# Antibody Fv mutations against a Streptomycetaceae carrier domain-containing protein

The target is a carrier domain-containing protein from Streptomycetaceae.

Target sequence: MLTDRDVRELVAGVLELDVADVGIDKSFYGDLEMDSLHKAEFVVALERATGAEFDPADAARMDSVGDVMRLLHDRHQVP

Starting Fv, numbered sequentially along each chain: VH: QITLKESGPTLVKPTQTLTLTCTFSGFSLDTFGSKVSWIRQPPGKALEWLASIDWLDSKTYNPSLKSRLTVTKDTSKNQVVLTMTNMDPVDTATYYCARTTNWYFDYWGQGTLVTVSS VL: DIQMTQSPSSLSTSVGDRVTITCRASQDISDFLAWYQQKPGKAPKLLIYDADSLQSGVASRFSGSGSGTDFTFTISSLQPEDVATYFCQQTARRPYTFGQGTKLEIK

The predicted pose of the binder on its target:
């Protein structure tokens, strides 16, 4: 299961930032200047990392590392 | 068993381009989160991170050296290649490649000493 | 660049002694810090990651602590095979910088 460090590193890699800049509560679009291409790249990387599929509604909920961690926690509870 | 090994020239003249190859086994750059980095150590001095390349072909460089460095990979050969241009005697160092996790280096090659001298 | 300053630069002590090495970062790096051991003529070996997490296969006498800017590496009871140079490294921001090292010897 991915840790918050793992997700922060994925975001940092996609945005070409340092992990220290990717705070848990930073908005991907607002604070980190993620565009739609970056978002698509991030979602693909996250799918490969978890083995899960994320539909557009899931992707729309992902605007911070915290949001991603909550979404991953919710899906991890599904048998 | 994870292993890495550096290969390339051991003597380079000033202004020449250094090309080093890291050949590794026991893991693949197709695997989630996999990353390989180049680190050097001048004799008697601190280690210095140079460049990294990961499973998504994302390349990260030490900003002070970025204009001189290129890192590439050949996933089918389990190889990563570092190119460093305009070598100078201050670049004399042992060069290592290492498997990288969250920017710490958990497995290292034995290193190769590169001497830059006229 | 974040500077990593180790103290002391060298240390000589006896088998069985407790060893403490410190590392200070010039900026807050949270717990994004690793410790390495390097024996003469060999590549470094990772001992501690994320400030206090022991790498798999590393002896339990090694430990780390700290966060922010001040970090401590400890060997609880020095063994003969622990003669080496020890380095800290920050993993927070490019360039991922290393300390200058602490050379540990046995009296």
């Amino acid at each position: 299961m991915l840790t918050d460090r793992d997700v922060r590193e994925l975001v940092a890699g996609v945005l070409e930032l340092d992990v220290a800049d990717v705070g848990i509560d930073k908005s991907f679009y607002g604070d980190l200047e993620m565009d739609s291409l970056h978002k698509a790249e991030f979602v693909v990387a996250l799918e490969r990392a978890t083995g899960a599929e994320f539909d557009p509604a899931d992707a729309a909920r992902m605007d911070s590392v915290g949001d991603v961690m909550r979404l991953l926690h919710d899906r991890h509870q599904v048998p | 068993q994870i292993t890495l090994k550096e290969s390339g020239p051991t003597l380079v003249k000033p202004t020449q381009t250094l090309t080093l190859t890291c050949t590794f086994s026991g893991f693949s750059l197709d695997t989630f989160g996999s990353k390989v980095s180049w680190i050097r150590q001048p004799p008697g001095k601190a280690l210095e991170w140079l460049a990294s390349i990961d499973w998504l072909d994302s390349k990260t460089y030490n900003p002070s050296l970025k204009s001189r460095l290129t890192v590439t990979k050949d996933t089918s050969k389990n190889q990563v290649v570092l190119t460093m241009t305009n070598m100078d005697p201050v670049d004399t160092a042992t060069y290592y490649c290492a498997r990288t996790t969250n920017w710490y280096f958990d497995y290292w090659g034995q290193g190769t000493l590169v001497t830059v001298s006229s | 660049d974040i500077q990593m300053t180790q103290s002391p630069s060298s240390l000589s002590t006896s088998v069985g002694d407790r060893v403490t090495i410190t590392c200070r970062a010039s900026q807050d790096i949270s717990d994004f810090l690793a410790w390495y051991q390097q024996k003469p003529g060999k590549a470094p070996k990772l001992l501690i990651y994320d400030a206090d997490s022991l790498q798999s296969g590393v002896a339990s006498r090694f430990s780390g602590s700290g966060s922010g800017t001040d970090f401590t590496f400890t060997i609880s009871s020095l063994q003969p095979e622990d003669v080496a140079t020890y380095f800290c490294q920050q993993t927070a921001r490019r360039p991922y910088t290393f300390g200058q090292g602490t050379k540990l010897e046995i009296k």

All structures and binding effects described here are computed predictions, and none has been checked by experiment.

## Round 1: light T91Y

Problem: What happens when T91Y puts a large aromatic ring into light CDR3?

Solution: It is predicted to destabilize the complex severely. Light Thr91 makes a backbone hydrogen bond with target Arg5, whereas the tyrosine variant cannot be placed reliably. The ring may be too bulky here, and the start remains the working design.

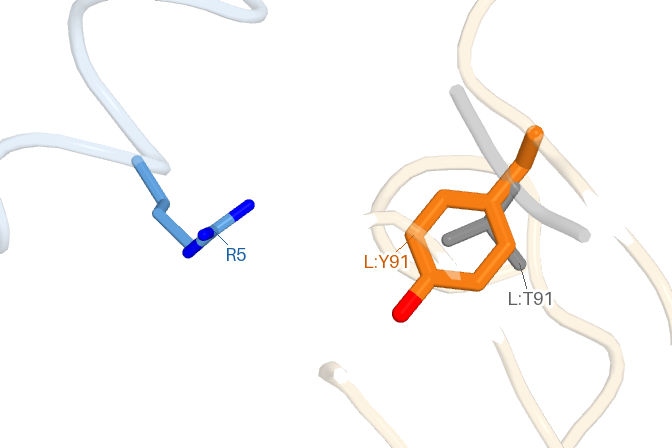
Light T91Y beside target Arg5, with the old side chain gray, the new one orange and target residues blue. Throughout, dashed lines are the polar contacts of just the one model drawn; the text counts only contacts that most of the models share.

## Round 2: heavy N102Y / light R94K

Problem: How does the pair heavy N102Y / light R94K, one in each CDR3, fare?

Solution: It scores above the start and becomes the working design. Heavy Asn102 contacts only target Arg5, but tyrosine hydrogen-bonds to target Thr3 and Asp6 and lies against the helical Arg5, Asp6 and Glu9. Light Lys94 keeps arginine's salt bridge and backbone hydrogen bond to target Asp18, with less packing.

Among other shifts, light Arg93 gains a salt bridge to target Asp18, and light Ala92 loses its backbone bond to target Ala20. Tyrosine's reach plausibly helps, but this round cannot separate the two mutations.

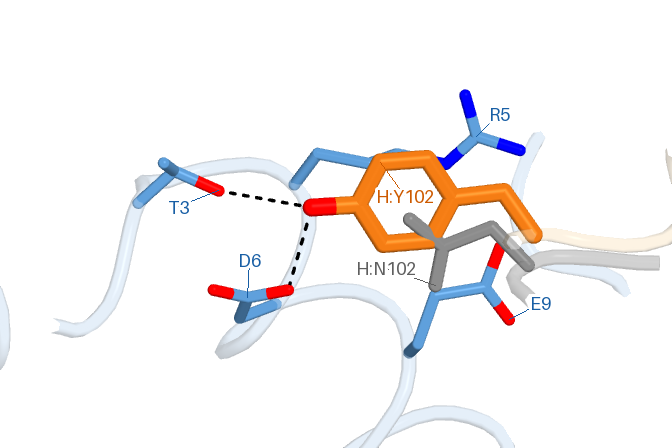
Heavy N102Y with target Thr3, Arg5, Asp6 and Glu9.

## Round 3: heavy Y102L

Problem: What does heavy Y102L do by swapping the ring for an aliphatic side chain?

Solution: It is predicted to be damaging, so tyrosine stays. Leucine still rests against target Asp6 and Glu9 but has no hydroxyl to bond with Thr3 and Asp6. Heavy Trp103 also loses its hydrogen bond to target Glu9. Nonpolar contact seems a poor substitute on this polar patch.

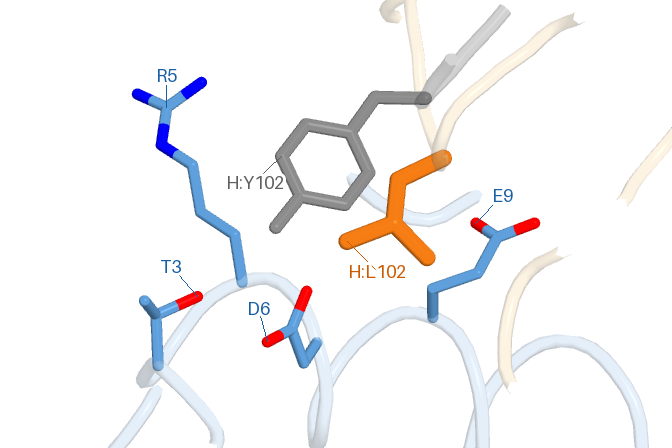
Heavy Y102L with target Thr3, Arg5, Asp6 and Glu9.

## Round 4: light R93K

Problem: Light R93K exchanges one positive CDR3 residue for another. What follows?

Solution: The variant scores far below the working design. Light Arg93 forms salt bridges with target Asp18 and Asp21, and lysine yields no trustworthy bound model. Arginine's broad guanidinium group may span the two acids better than a single amine can.

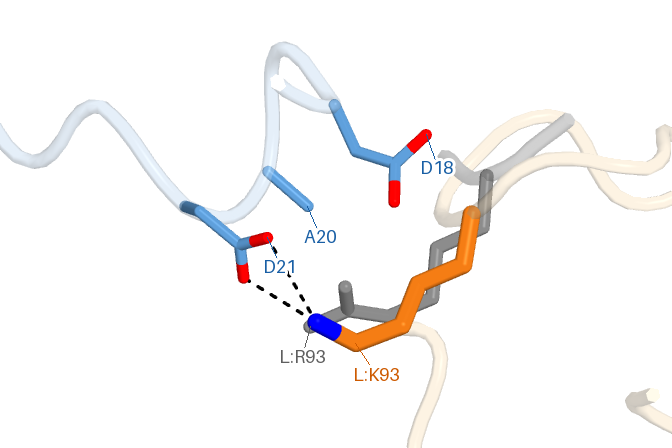
Light R93K with target Asp18, Ala20 and Asp21.

## Round 5: heavy Y102N / light R93H

Problem: What should we expect from heavy Y102N / light R93H?

Solution: The pair is predicted to be severely damaging. It removes both the tyrosine that bonds to target Thr3 and Asp6 and the arginine that bridges target Asp18 and Asp21. The new geometry is too uncertain to read, and the loss cannot be assigned to either mutation.

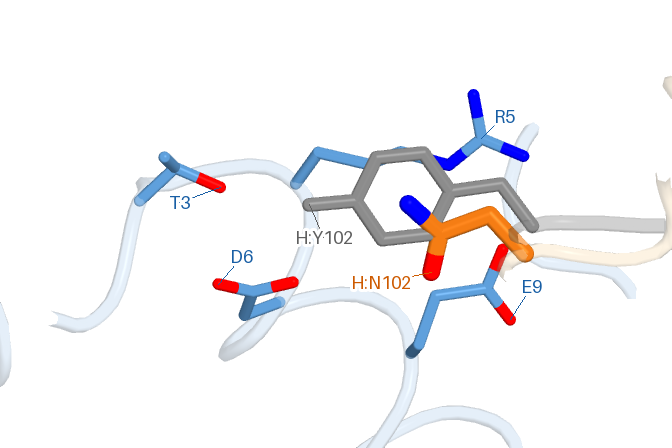
Heavy Y102N with target Thr3, Arg5, Asp6 and Glu9.

## Round 6: heavy K35Y

Problem: How does the complex respond to K35Y in heavy CDR1?

Solution: The mutation is predicted to destabilize it. Heavy Lys35 has no lasting contact with the target, and tyrosine only grazes target Glu9. Meanwhile heavy Trp55 comes away from target Arg48 and Ala49, suggesting that the ring disturbs the surrounding fit.

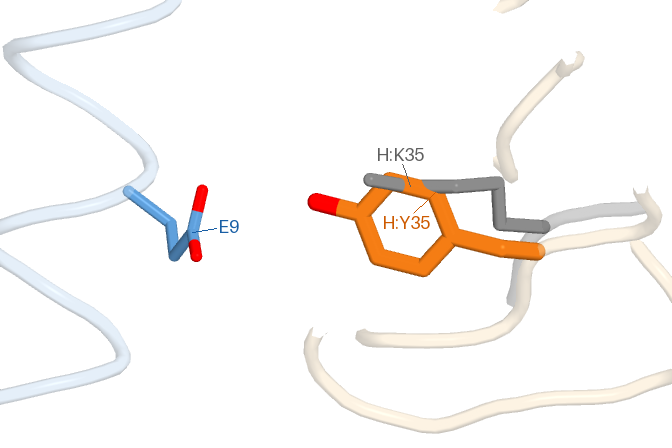
Heavy K35Y with target Glu9.

## Round 7: light K94Y

Problem: Where does light K94Y, an aromatic in place of a charge, rank?

Solution: It scores far below the working design. Light Lys94 holds target Asp18 through a salt bridge and a backbone hydrogen bond, while tyrosine gives no dependable arrangement. Since both lysine and arginine pair with that acid, positive charge probably matters here.

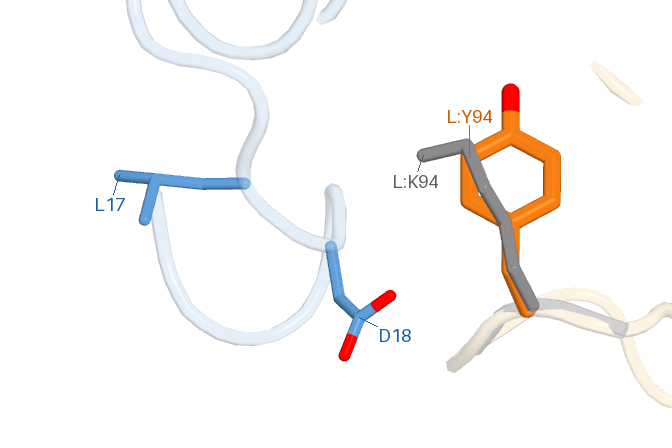
Light K94Y with target Leu17 and Asp18.

## Round 8: light D50K

Problem: What comes of reversing a charge in light CDR2 with D50K?

Solution: The reversal is predicted to be damaging, and aspartate stays. Light Asp50 forms a salt bridge with target Arg5, whereas lysine finds no steady partner and may be repelled by that arginine.

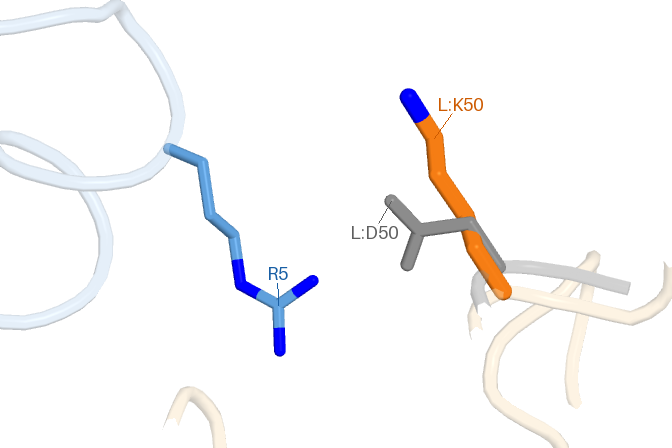
Light D50K with target Arg5.

## Round 9: light T91D

Problem: What happens when T91D brings an acid into light CDR3?

Solution: It is predicted to stabilize the complex and joins the working design. By this stage light Thr91 only brushes target Arg5 and Val19. Aspartate, similar in size, makes a salt bridge to that arginine, giving it another acidic partner alongside light Asp50.

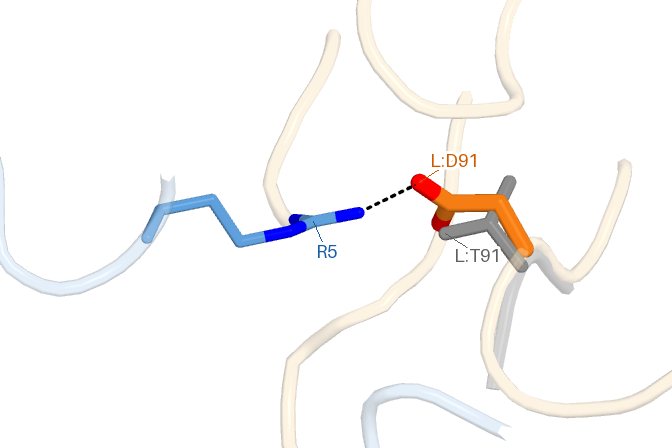
Light T91D with target Arg5.

## Round 10: light D91S

Problem: How does a small, neutral polar residue fare in light D91S?

Solution: It scores far below the working design. The salt bridge to target Arg5 is given up, and no reliable bound structure emerges. Serine is unlikely to crowd anything, which points to the missing charge.

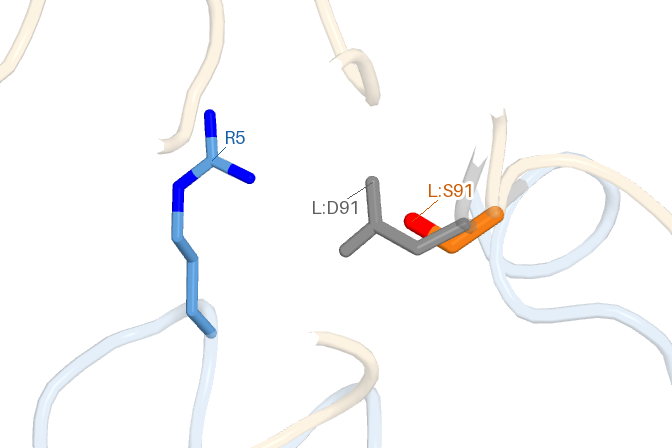
Light D91S with target Arg5.

## Round 11: light D91I

Problem: And what of a branched hydrophobic residue, in light D91I?

Solution: It is predicted to destabilize the complex greatly. A glancing contact replaces the salt bridge to target Arg5, and light Phe32 stops packing against that arginine too. A nonpolar group seems ill suited to this charged spot.

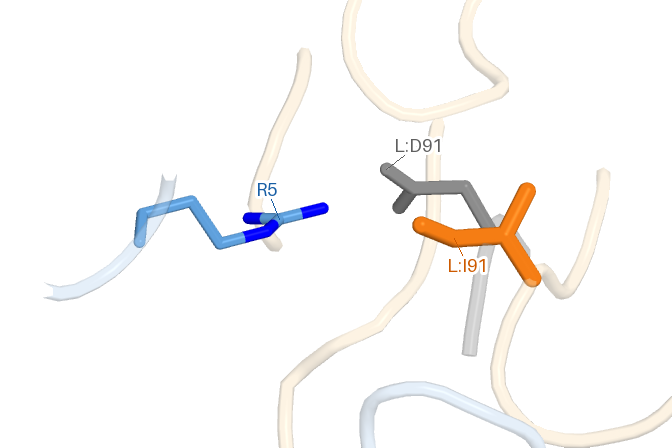
Light D91I with target Arg5.

## Round 12: light R93F

Problem: Light R93F trades a flat charged group for a flat neutral ring. What is the effect?

Solution: It is predicted to be highly damaging. Phenylalanine keeps arginine's packing against target Asp18 and Ala20 but loses the salt bridges to Asp18 and Asp21. Charge pairing therefore looks like arginine's main contribution.

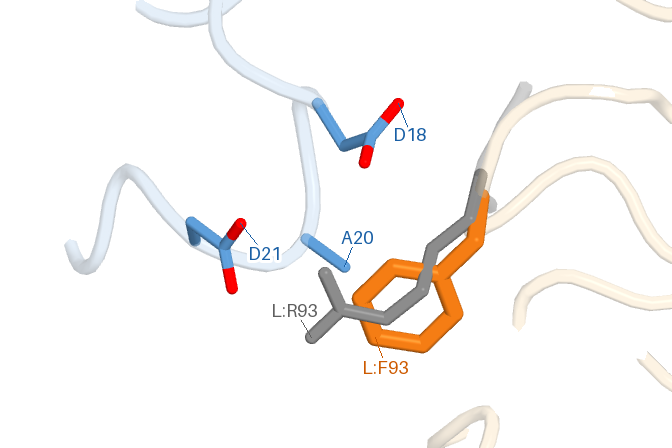
Light R93F with target Asp18, Ala20 and Asp21.

## Round 13: heavy Y102P

Problem: What does Y102P do by placing proline in heavy CDR3?

Solution: The variant scores far below the working design. Tyrosine covers target Arg5, Asp6 and Glu9 and hydrogen-bonds to Asp6, while proline scarcely reaches Glu9. Heavy Trp103 also trades its hydrogen bond to target Glu9 for packing, perhaps because proline reshapes the loop.

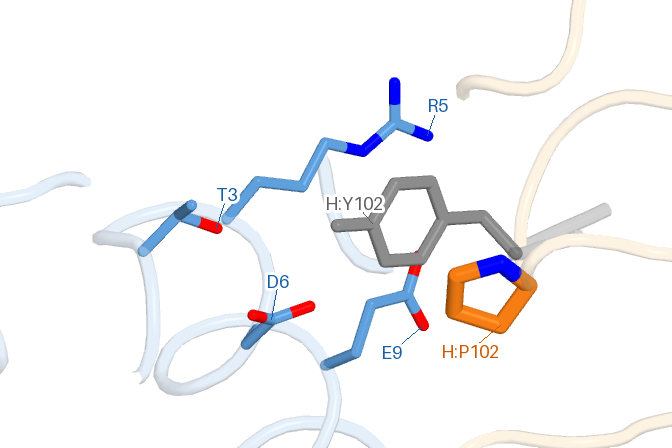
Heavy Y102P with target Thr3, Arg5, Asp6 and Glu9.

## Round 14: heavy W103G

Problem: What follows when W103G removes a side chain from heavy CDR3?

Solution: The mutation is predicted to be strongly advantageous and enters the working design. Tryptophan's hydrogen bond to target Glu9 disappears, and glycine merely skims target Arg5. Light Ala92 regains its backbone bond with target Ala20, while light Phe32 loses contact with that residue.

These contacts do not explain so large a gain. Less bulk or a more flexible loop may let the Fv settle better.

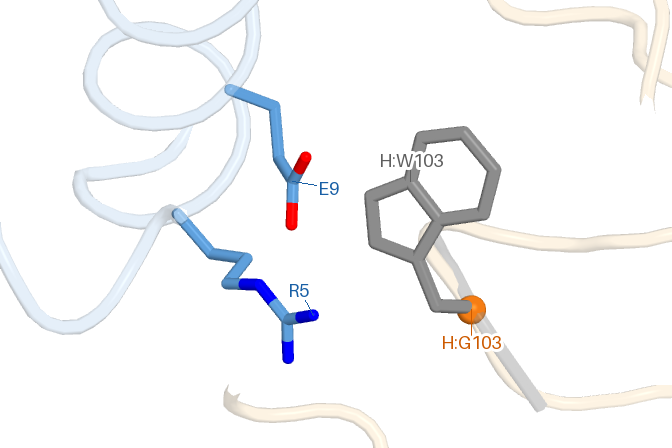
Heavy W103G with target Arg5 and Glu9.

## Round 15: light R93I

Problem: How does light R93I, an aliphatic replacement, compare with the working design?

Solution: It scores below it. Like phenylalanine, isoleucine preserves the packing against target Asp18 and Ala20 but cannot form salt bridges with Asp18 and Asp21. The lost charge is again the likely cost.

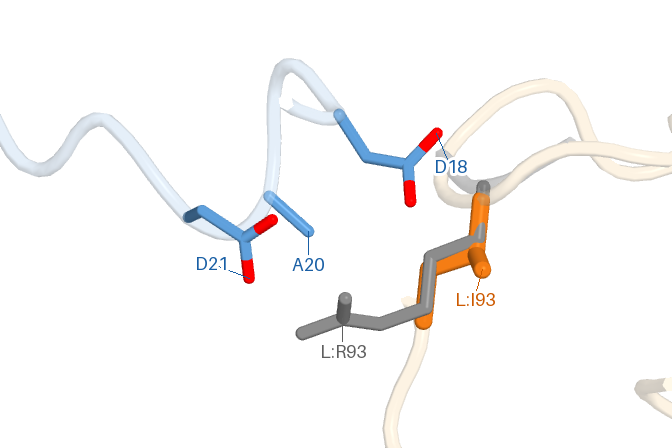
Light R93I with target Asp18, Ala20 and Asp21.

## Round 16: heavy Y102N

Problem: What does heavy Y102N do on its own?

Solution: It is predicted to destabilize the complex. Asparagine still touches target Arg5 and Glu9 but lacks the hydrogen bonds to Thr3 and Asp6, and light Lys94 loses its salt bridge to target Asp18. This supports a contribution from tyrosine itself in round 2.

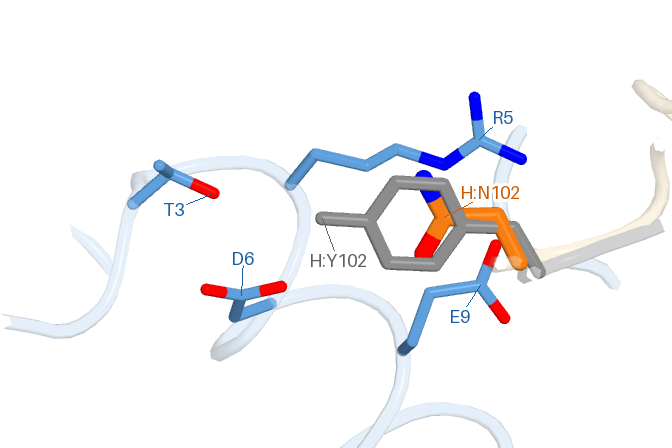
Heavy Y102N with target Thr3, Arg5, Asp6 and Glu9.

## Round 17: heavy Y102N / light A92E

Problem: Where does the combination heavy Y102N / light A92E land?

Solution: It scores far below the working design. Tyrosine's hydrogen bonds vanish again. Light Glu92 leans on target Ala20 without alanine's backbone bond, and light Arg93 loses its contact with that target residue. The drop exceeds that of heavy Y102N alone, so glutamate probably adds a penalty, perhaps through its charge near target Asp18 and Asp21.

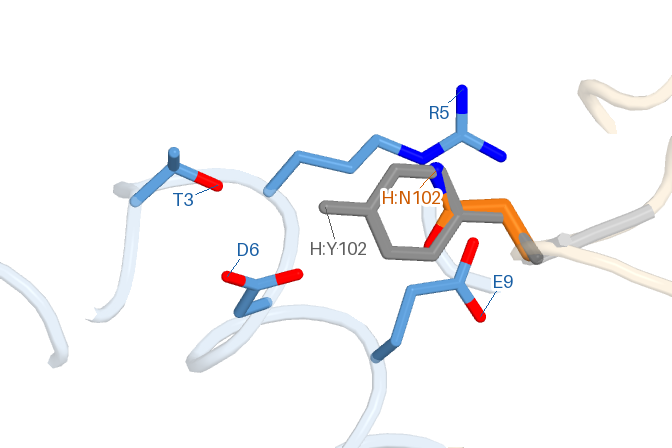
Heavy Y102N with target Thr3, Arg5, Asp6 and Glu9.

## What the target wants from a binder

The best design is that of round 14, which carries heavy N102Y/W103G and light T91D/R94K and scores far above the start.

Its sequence: VH: QITLKESGPTLVKPTQTLTLTCTFSGFSLDTFGSKVSWIRQPPGKALEWLASIDWLDSKTYNPSLKSRLTVTKDTSKNQVVLTMTNMDPVDTATYYCARTTYGYFDYWGQGTLVTVSS VL: DIQMTQSPSSLSTSVGDRVTITCRASQDISDFLAWYQQKPGKAPKLLIYDADSLQSGVASRFSGSGSGTDFTFTISSLQPEDVATYFCQQDARKPYTFGQGTKLEIK

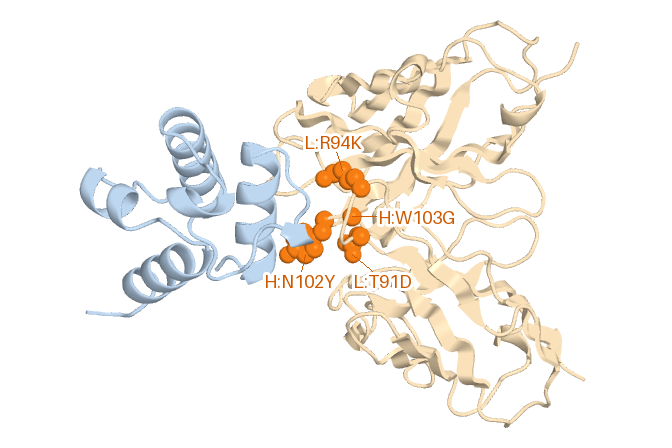
The whole final complex, with the target pale blue, the binder pale orange and side chains that differ from the start as orange spheres.

The predictions favor matching charge at two sites. Target Arg5 is best met by aspartates at light 50 and 91, with light Phe32 packed alongside. Target Asp18 and Asp21 call for arginine specifically at light 93, supported by a positive residue at light 94 and the backbone bond from light Ala92 to target Ala20.

On the heavy chain, the predictions favor tyrosine at 102, which combines packing with hydrogen bonds, and glycine over tryptophan at 103. Heavy Phe32 adds aromatic contact with target Leu2, Asp6, Leu10 and Ala49, and heavy Trp55 with target Arg48, though neither is varied here.

The changes to avoid, by these predictions, are neutral replacements for light Asp91, Arg93 or Lys94, lysine at light 50 or 93, and probably glutamate at light 92. The same goes for tyrosine at heavy 35 and for leucine, asparagine or proline at heavy 102.